# Designing a minibinder against a Bacillus SMI1 / KNR4 family protein

## The sequences

The target, an SMI1 / KNR4 family protein from Bacillus, or possibly one domain of it: MQNTIILKSLDSLKQRLSKANNKLNLQNEQGNTSTVTCSFNSPVEQREIKSFENNTEWTLPIDYKIFLQQHNGARIFEMLLEGDINIGGGISIFSLNEIEVTHSNLQLPKDVYPIAHVHENYLVVDNSKARSNSPDYLLLGDDILDLHPLHSNFEIFLDRYIVSQGSSFWRWNMYTAAEYYKINTTEN

The starting design, a minibinder of 64 residues: LKKYPGFDSRQVMFIHDYLVREYGDVDPDFIQDLIDAVAVYAGTPEELFREVLALVRAYRAENS

The predicted pose of the binder on its target:
Amino acid sequence: MQNTIILKSLDSLKQRLSKANNKLNLQNEQGNTSTVTCSFNSPVEQREIKSFENNTEWTLPIDYKIFLQQHNGARIFEMLLEGDINIGGGISIFSLNEIEVTHSNLQLPKDVYPIAHVHENYLVVDNSKARSNSPDYLLLGDDILDLHPLHSNFEIFLDRYIVSQGSSFWRWNMYTAAEYYKINTTEN
Amino acid sequence: LKKYPGFDSRQVMFIHDYLVREYGDVDPDFIQDLIDAVAVYAGTPEELFREVLALVRAYRAENS
């Protein structure tokens, strides 16, 4: 399966950033506006990804690897106060090194690993689902690391996050992938 | 990491760290107390920052 959503989401975001001198104005659900910025790391080579997977015995999801080959980590929608004081926020998409460091710091079980931090939550990969190419490998972890299924993958999560202007959209969307397909197939 | 309902706690920490660094002549614990008080009613990080900054500046003016 071709993972074009991740590349389209990135290209669209980068076009908006380029036109706006790397500062965007976002509007939240309450109508408040904030100024945000993004930063993107250099890409990682396939050889390094393979070395990482061998050393950790983890399988990175295909859509996430496509992102890494563009950027070995990124910060998307970090808030700027007074136009220049960066106070973080948004989504922190981890580099390979950050995955390992964060996994260790959180003392997570060996069968899961974190790939991002967003709005006080971790996006965590179920390694067995990544190994089986499941499109439903993401877990959401809060600050006490109670892990709950998101019923999503990274490329869909990131696209929704960008389209929703950095909202906590996962608190709105209660439909699973199965529920979504059920609704859309019964109307045919 | 201290929790602030309605806020990203990491952003509140960055606001505190910025104000402590910018206003090195003000007790960091006082800045923390102001943040805690304003966070009860502020609706956004921008509002939190603006209100705390104004209180810090007023304090400095009265104690300089």

All structures here are computed, and every effect comes from comparing predicted interfaces rather than from measurement.

## The site

The binder faces target strands that carry the hydrophobic residues M79, L81, I85 and I87, along with G88, H117 and Y122. Neighboring loops contribute G89, H119 and the acidic residues E82 and E120.

In the starting design, helix 1 of the binder spans much of this site. S9 hydrogen bonds to target E120, R10 to H117 and Y122, and Q11 to the backbone of G88, while F14, I15 and Y18 lie against the hydrophobic strands. Helix 3 brings P45, E46 and F49 to the stretch from M79 to I85. In the loop before helix 1, binder K3 forms salt bridges with target E120 and D143, and D8 sits near E120.

Each variant is made from the best design so far, called the template, and is compared with it.

## P45Y

With P45Y, predicted binding is stronger. Proline at this helix 3 position touches only target M79, whereas tyrosine reaches both M79 and I87. The large aromatic ring probably helps by covering more hydrophobic surface.

Other contacts appear too: binder D8 settles against target E120, and binder E46 gains a hydrogen bond to the backbone of E82, although this brings like charges close together. The variant becomes the template.

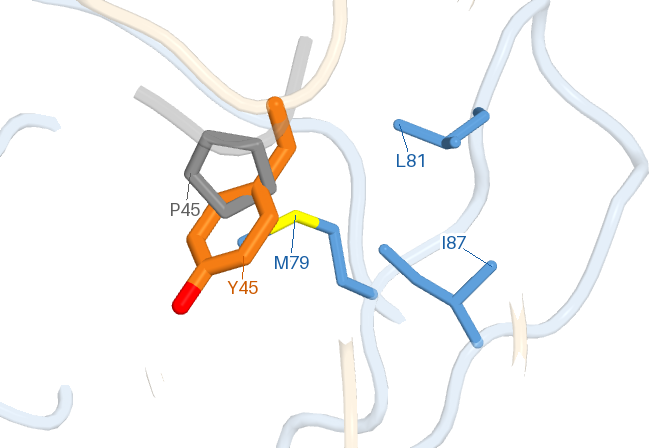
P45Y is shown with target M79, L81 and I87, with the old side chain in gray, the new one in orange and the target residues in blue. Each close-up shows one of several predicted models, with close polar atoms joined by dashes; the discussion ignores those that don't recur across predictions.

## L53R

The L53R variant is predicted to bind better. Leucine, farther along helix 3, makes no lasting contact with the target. Arginine is longer and positively charged, and it forms a salt bridge with target E82, the likely source of the gain. Binder T44 also comes into contact with target N32. The template now carries P45Y/L53R.

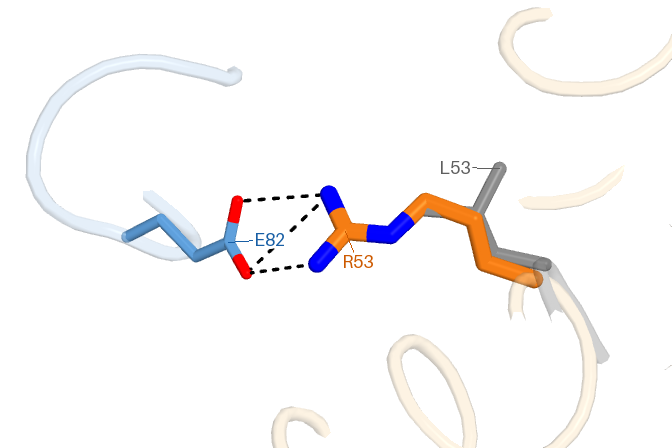
L53R is shown with target E82.

## R50K

R50K is predicted to be harmless, with no clear gain. In the template, binder R50 also forms a salt bridge with target E82, from about one helical turn before R53. Lysine still touches E82 but loses that bridge. Perhaps the loss matters little because lysine keeps a positive charge nearby and R53 is available to pair with the same glutamate. The template keeps R50.

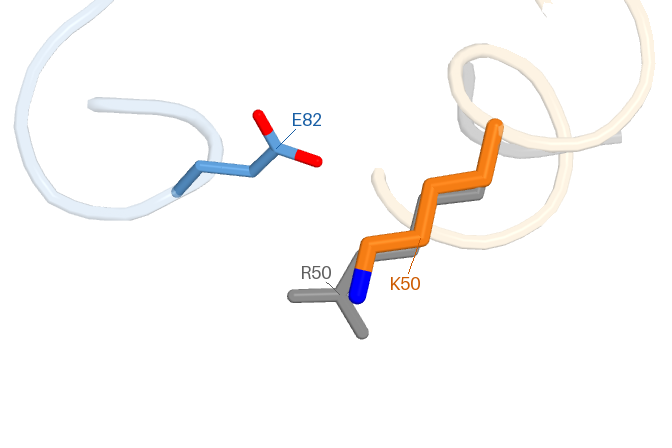
R50K is shown with target E82.

## R53N

Predicted binding is weaker with R53N. Asparagine is short and neutral, so the salt bridge to target E82 disappears and no steady contact replaces it. Polarity alone seems insufficient here: the position appears to need the reach and charge of arginine. R53 stays.

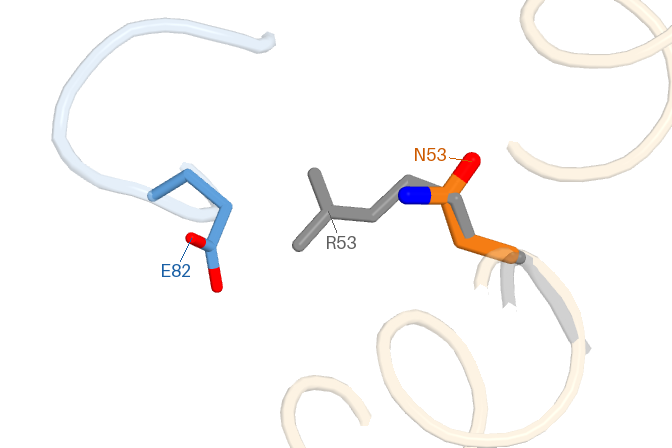
R53N is shown with target E82.

## F14T

F14T leaves predicted binding about the same. Phenylalanine in helix 1 rests against target I87 and G88, while the much smaller threonine touches only I87. The aromatic ring and its contact with G88 therefore seem to contribute little. The template is unchanged.

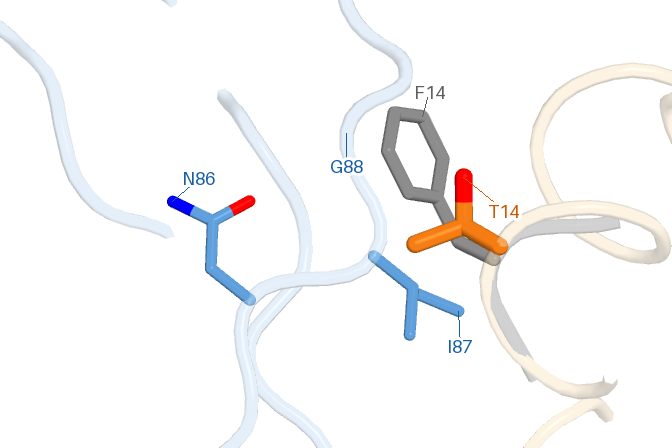
F14T is shown with target N86, I87 and G88.

## A37D/E46Q

Together, A37D/E46Q are predicted to be neutral. Position 37, in helix 2 of the binder, has no stable contact with the target as either alanine or aspartate. At position 46, glutamine preserves the contact with target L81 and the hydrogen bond to the backbone of E82. It also replaces the like-charge pairing with a further hydrogen bond to E82.

That looks like better chemistry, yet no net benefit follows. The repulsion may be mild, or A37D may offset a gain; the pair cannot separate these possibilities. Neither substitution is kept.

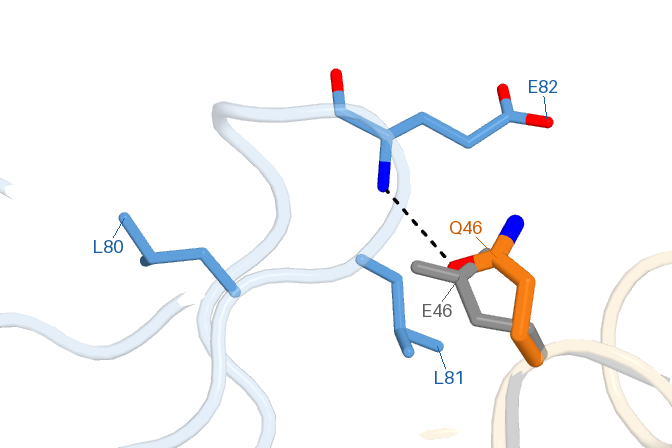
E46Q is shown with target L80, L81 and E82.

## D8S

D8S is predicted to be very harmful. Binder D8 lies against target E120, acid beside acid, so a neutral serine might seem an easy improvement. Instead, the complex can no longer be modelled with confidence, and there are no reliable new contacts to describe.

The old contacts do not explain so large a loss. One possibility is that an acidic residue just before helix 1 stabilizes the start of that helix and positions the residues that follow. The template retains D8.

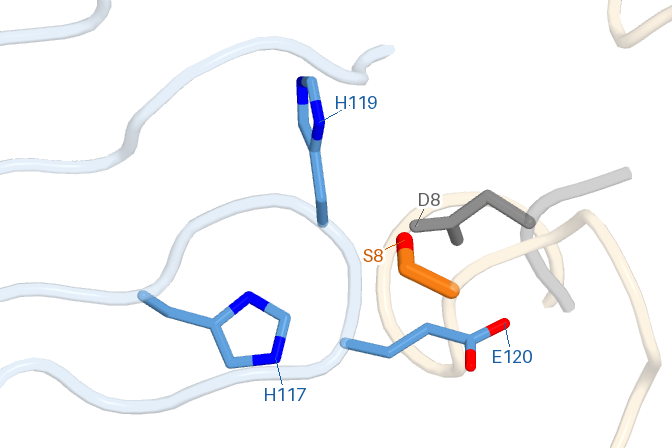
D8S is shown with target H117, H119 and E120.

## F7K/R10Y

The F7K/R10Y variant is predicted to bind worse. Binder position 7, in the loop, only grazes target E120 as either phenylalanine or lysine, so the added charge finds no salt bridge. In helix 1, R10 lies against target H117 and hydrogen bonds to both H117 and Y122. Tyrosine touches H117 and E120 but makes neither hydrogen bond.

Losing those bonds is a plausible cause, although an effect of F7K cannot be excluded. Both substitutions are set aside.

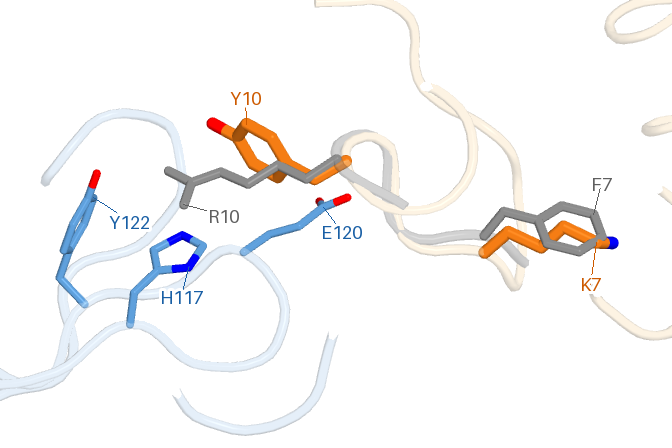
R10Y and F7K are shown with target H117, E120 and Y122.

## D8E/F14K

Predicted binding is stronger with D8E/F14K. The longer glutamate at binder position 8 touches target H119 as well as E120, and the close approach of like charges is gone. Lysine at position 14 meets I87 and G88 just as phenylalanine does, presumably through the hydrocarbon part of its side chain. The contact between binder T44 and target N32 is lost.

Glutamate may preserve a useful acid while placing it better, and lysine may suit a generally acidic target. Neither substitution is tested alone, so the gain belongs to the pair. Both join P45Y/L53R in the template.

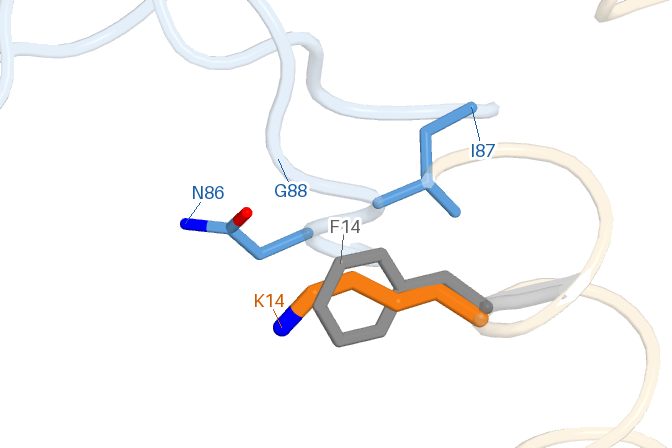
F14K is shown with target N86, I87 and G88.

## F49M

F49M is predicted to be harmful. From helix 3, phenylalanine lies across target L81, E82 and I85. Methionine retains L81 and I85 but loses E82, and a new contact between binder Y45 and L81 does not make up the difference. A broad, rigid ring probably fills this space better than a flexible chain, even a hydrophobic one. F49 remains.

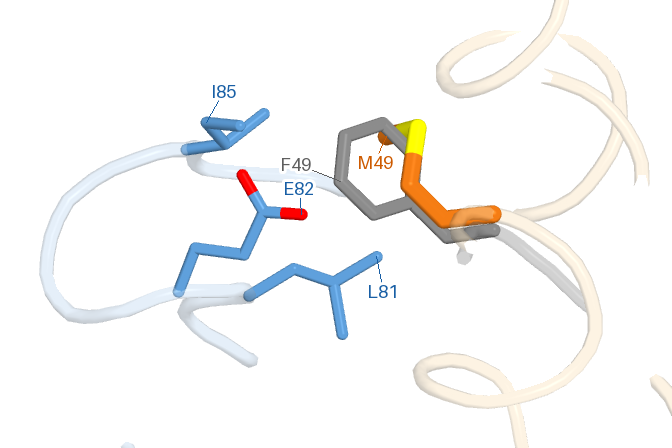
F49M is shown with target L81, E82 and I85.

## E46P

With E46P, the design is predicted to bind worse. Proline still touches target L81 and removes the like-charge pairing with E82, but it gives up the hydrogen bond to the E82 backbone. Glutamate and glutamine both make that bond, which suggests that it matters more than the charge. Proline may also alter the start of helix 3. The template keeps E46.

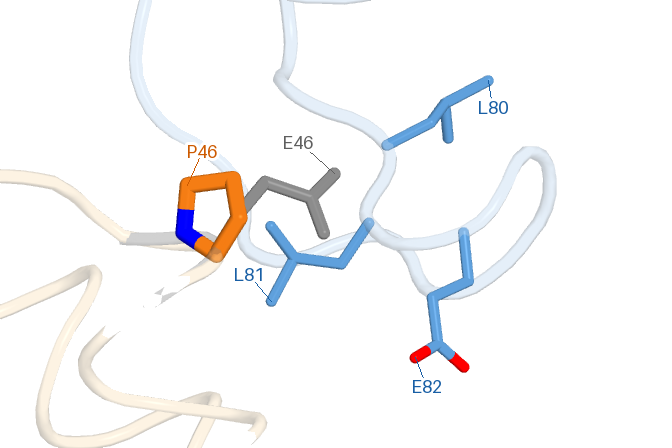
E46P is shown with target L80, L81 and E82.

## Y18F

Y18F makes no appreciable difference to predicted binding. Both rings rest against target I85 from helix 1, so the tyrosine hydroxyl seems dispensable, as one would expect beside a hydrophobic partner. The template stays as it is.

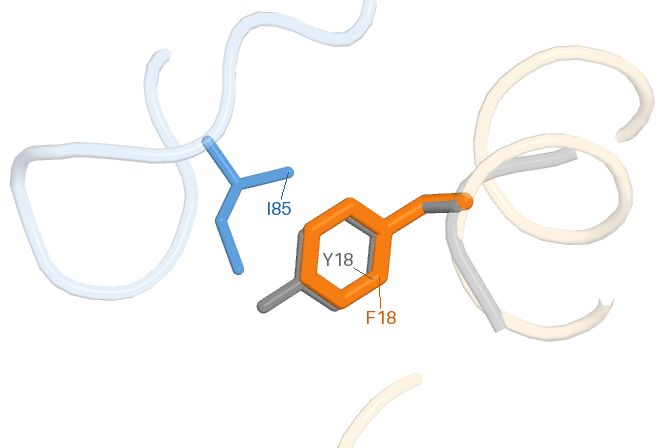
Y18F is shown with target I85.

## R53L

Predicted binding is weaker with R53L, which restores the starting residue. The salt bridge to target E82 is lost, and leucine again finds no lasting contact. The advantage of arginine thus persists in a template that also carries D8E/F14K, and R53 is retained.

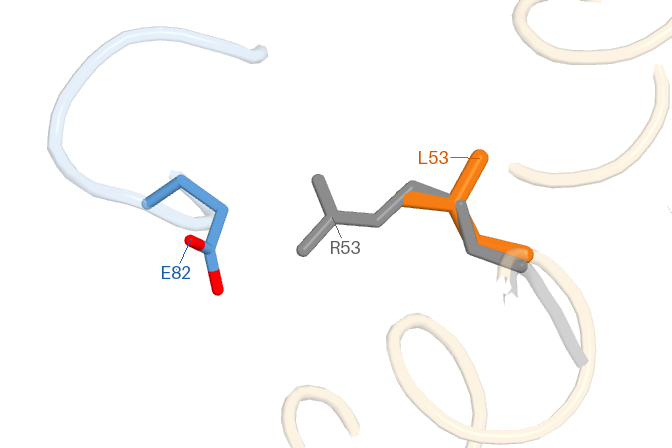
R53L is shown with target E82.

## F49K

The F49K variant is predicted to bind much worse. Lysine forms a salt bridge with target E82 but gives up the ring's contacts with L81 and I85. Meanwhile, binder R53 loses its own bridge to E82, and Y45 picks up a contact with L81.

In effect, one salt bridge replaces another at the cost of hydrophobic packing. Methionine keeps contact with L81 and I85, which may explain why it suffers less than lysine. The template keeps F49.

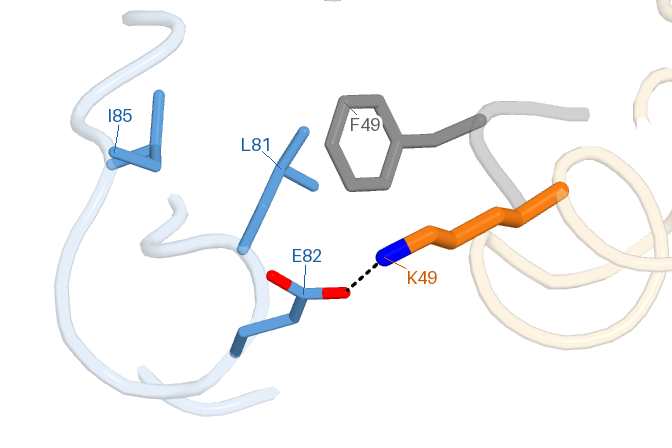
F49K is shown with target L81, E82 and I85.

## Y45R

Y45R is predicted to be harmful. Arginine reaches the same target residues as tyrosine, M79 and I87, but a charged tip probably suits them less well than an aromatic ring. Binder E46 also loses its hydrogen bond to the E82 backbone, along with its close approach to that residue's charge. The bond is absent with proline at position 45 too, so tyrosine may help to position its neighbor. Y45 stays.

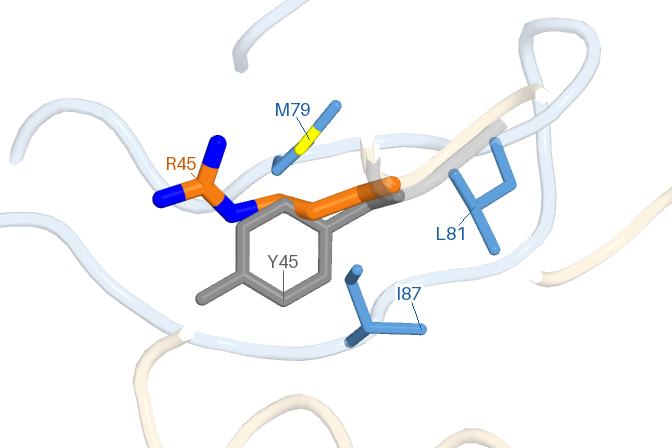
Y45R is shown with target M79, L81 and I87.

## I15V

Predicted binding is essentially unchanged by I15V. Isoleucine in helix 1 touches target L81 and I87, and the shorter valine keeps only I87. The loss may be tolerated because binder E46 and F49 also cover L81. The substitution is not carried forward.

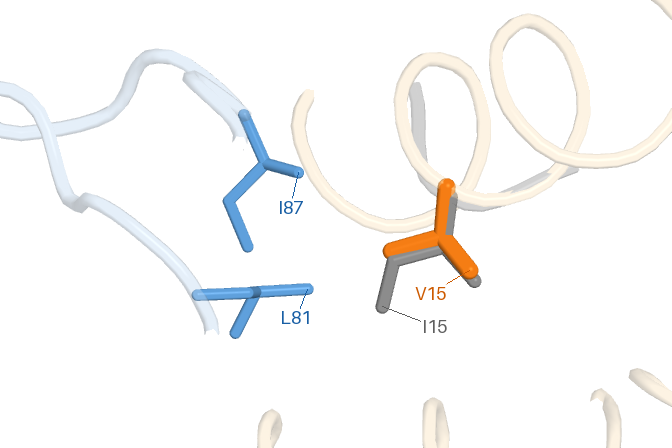
I15V is shown with target L81 and I87.

## S9R/R53W

The S9R/R53W variant is predicted to bind worse. Binder position 9 hydrogen bonds to target E120 through its backbone with either side chain, and arginine adds no salt bridge. Tryptophan at position 53 loses the bridge to E82 and, despite its size, makes no steady contact. Binder T44 regains its contact with target N32.

The result agrees with those for asparagine and leucine at position 53, though S9R may also contribute. Neither substitution is adopted.

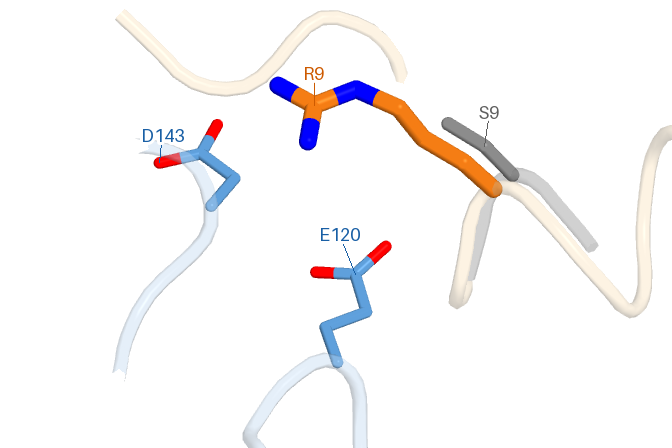
S9R is shown with target E120 and D143.

## The final design

The best design carries D8E/F14K/P45Y/L53R. It is predicted to bind much better than the starting design, and its interface is modelled with confidence.

Its sequence is: LKKYPGFESRQVMKIHDYLVREYGDVDPDFIQDLIDAVAVYAGTYEELFREVRALVRAYRAENS

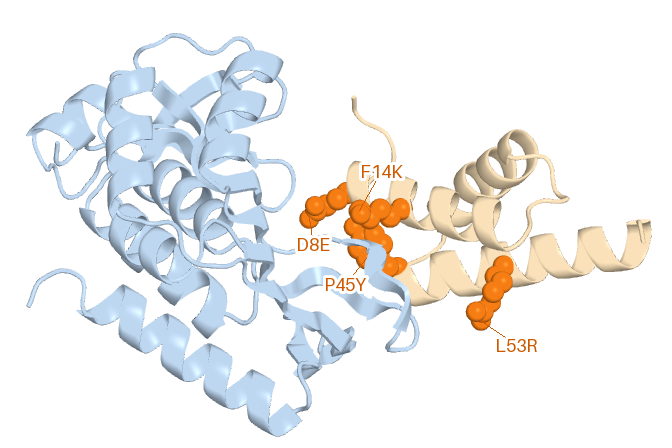
The whole final complex is shown with the target in pale blue, the binder in pale orange and the side chains that differ from the start as orange spheres.

## What this target wants from a binder

The predictions favor aromatic side chains from helix 3 over the target's hydrophobic strands: tyrosine at binder position 45 against M79 and I87, and phenylalanine at 49 against L81 and I85. Beside these, they favor arginine at 53 to pair with target E82, and glutamate or glutamine at 46 to hydrogen bond to its backbone.

Around helix 1, they favor an acid at binder position 8, with E8/K14 the best combination tried. R10 appears worth keeping for its hydrogen bonds to target H117 and Y122. Q11 hydrogen bonds to the G88 backbone, but its importance is untested. Positions 14, 15, 18 and 50 tolerate the replacements tried.

The predictions argue most strongly against serine at binder position 8 and lysine at 49. They also disfavor methionine at 49, arginine at 45, proline at 46 and the uncharged residues tried at 53. On this target, avoid giving up a hydrophobic contact to add a salt bridge, or a backbone hydrogen bond to remove a like charge.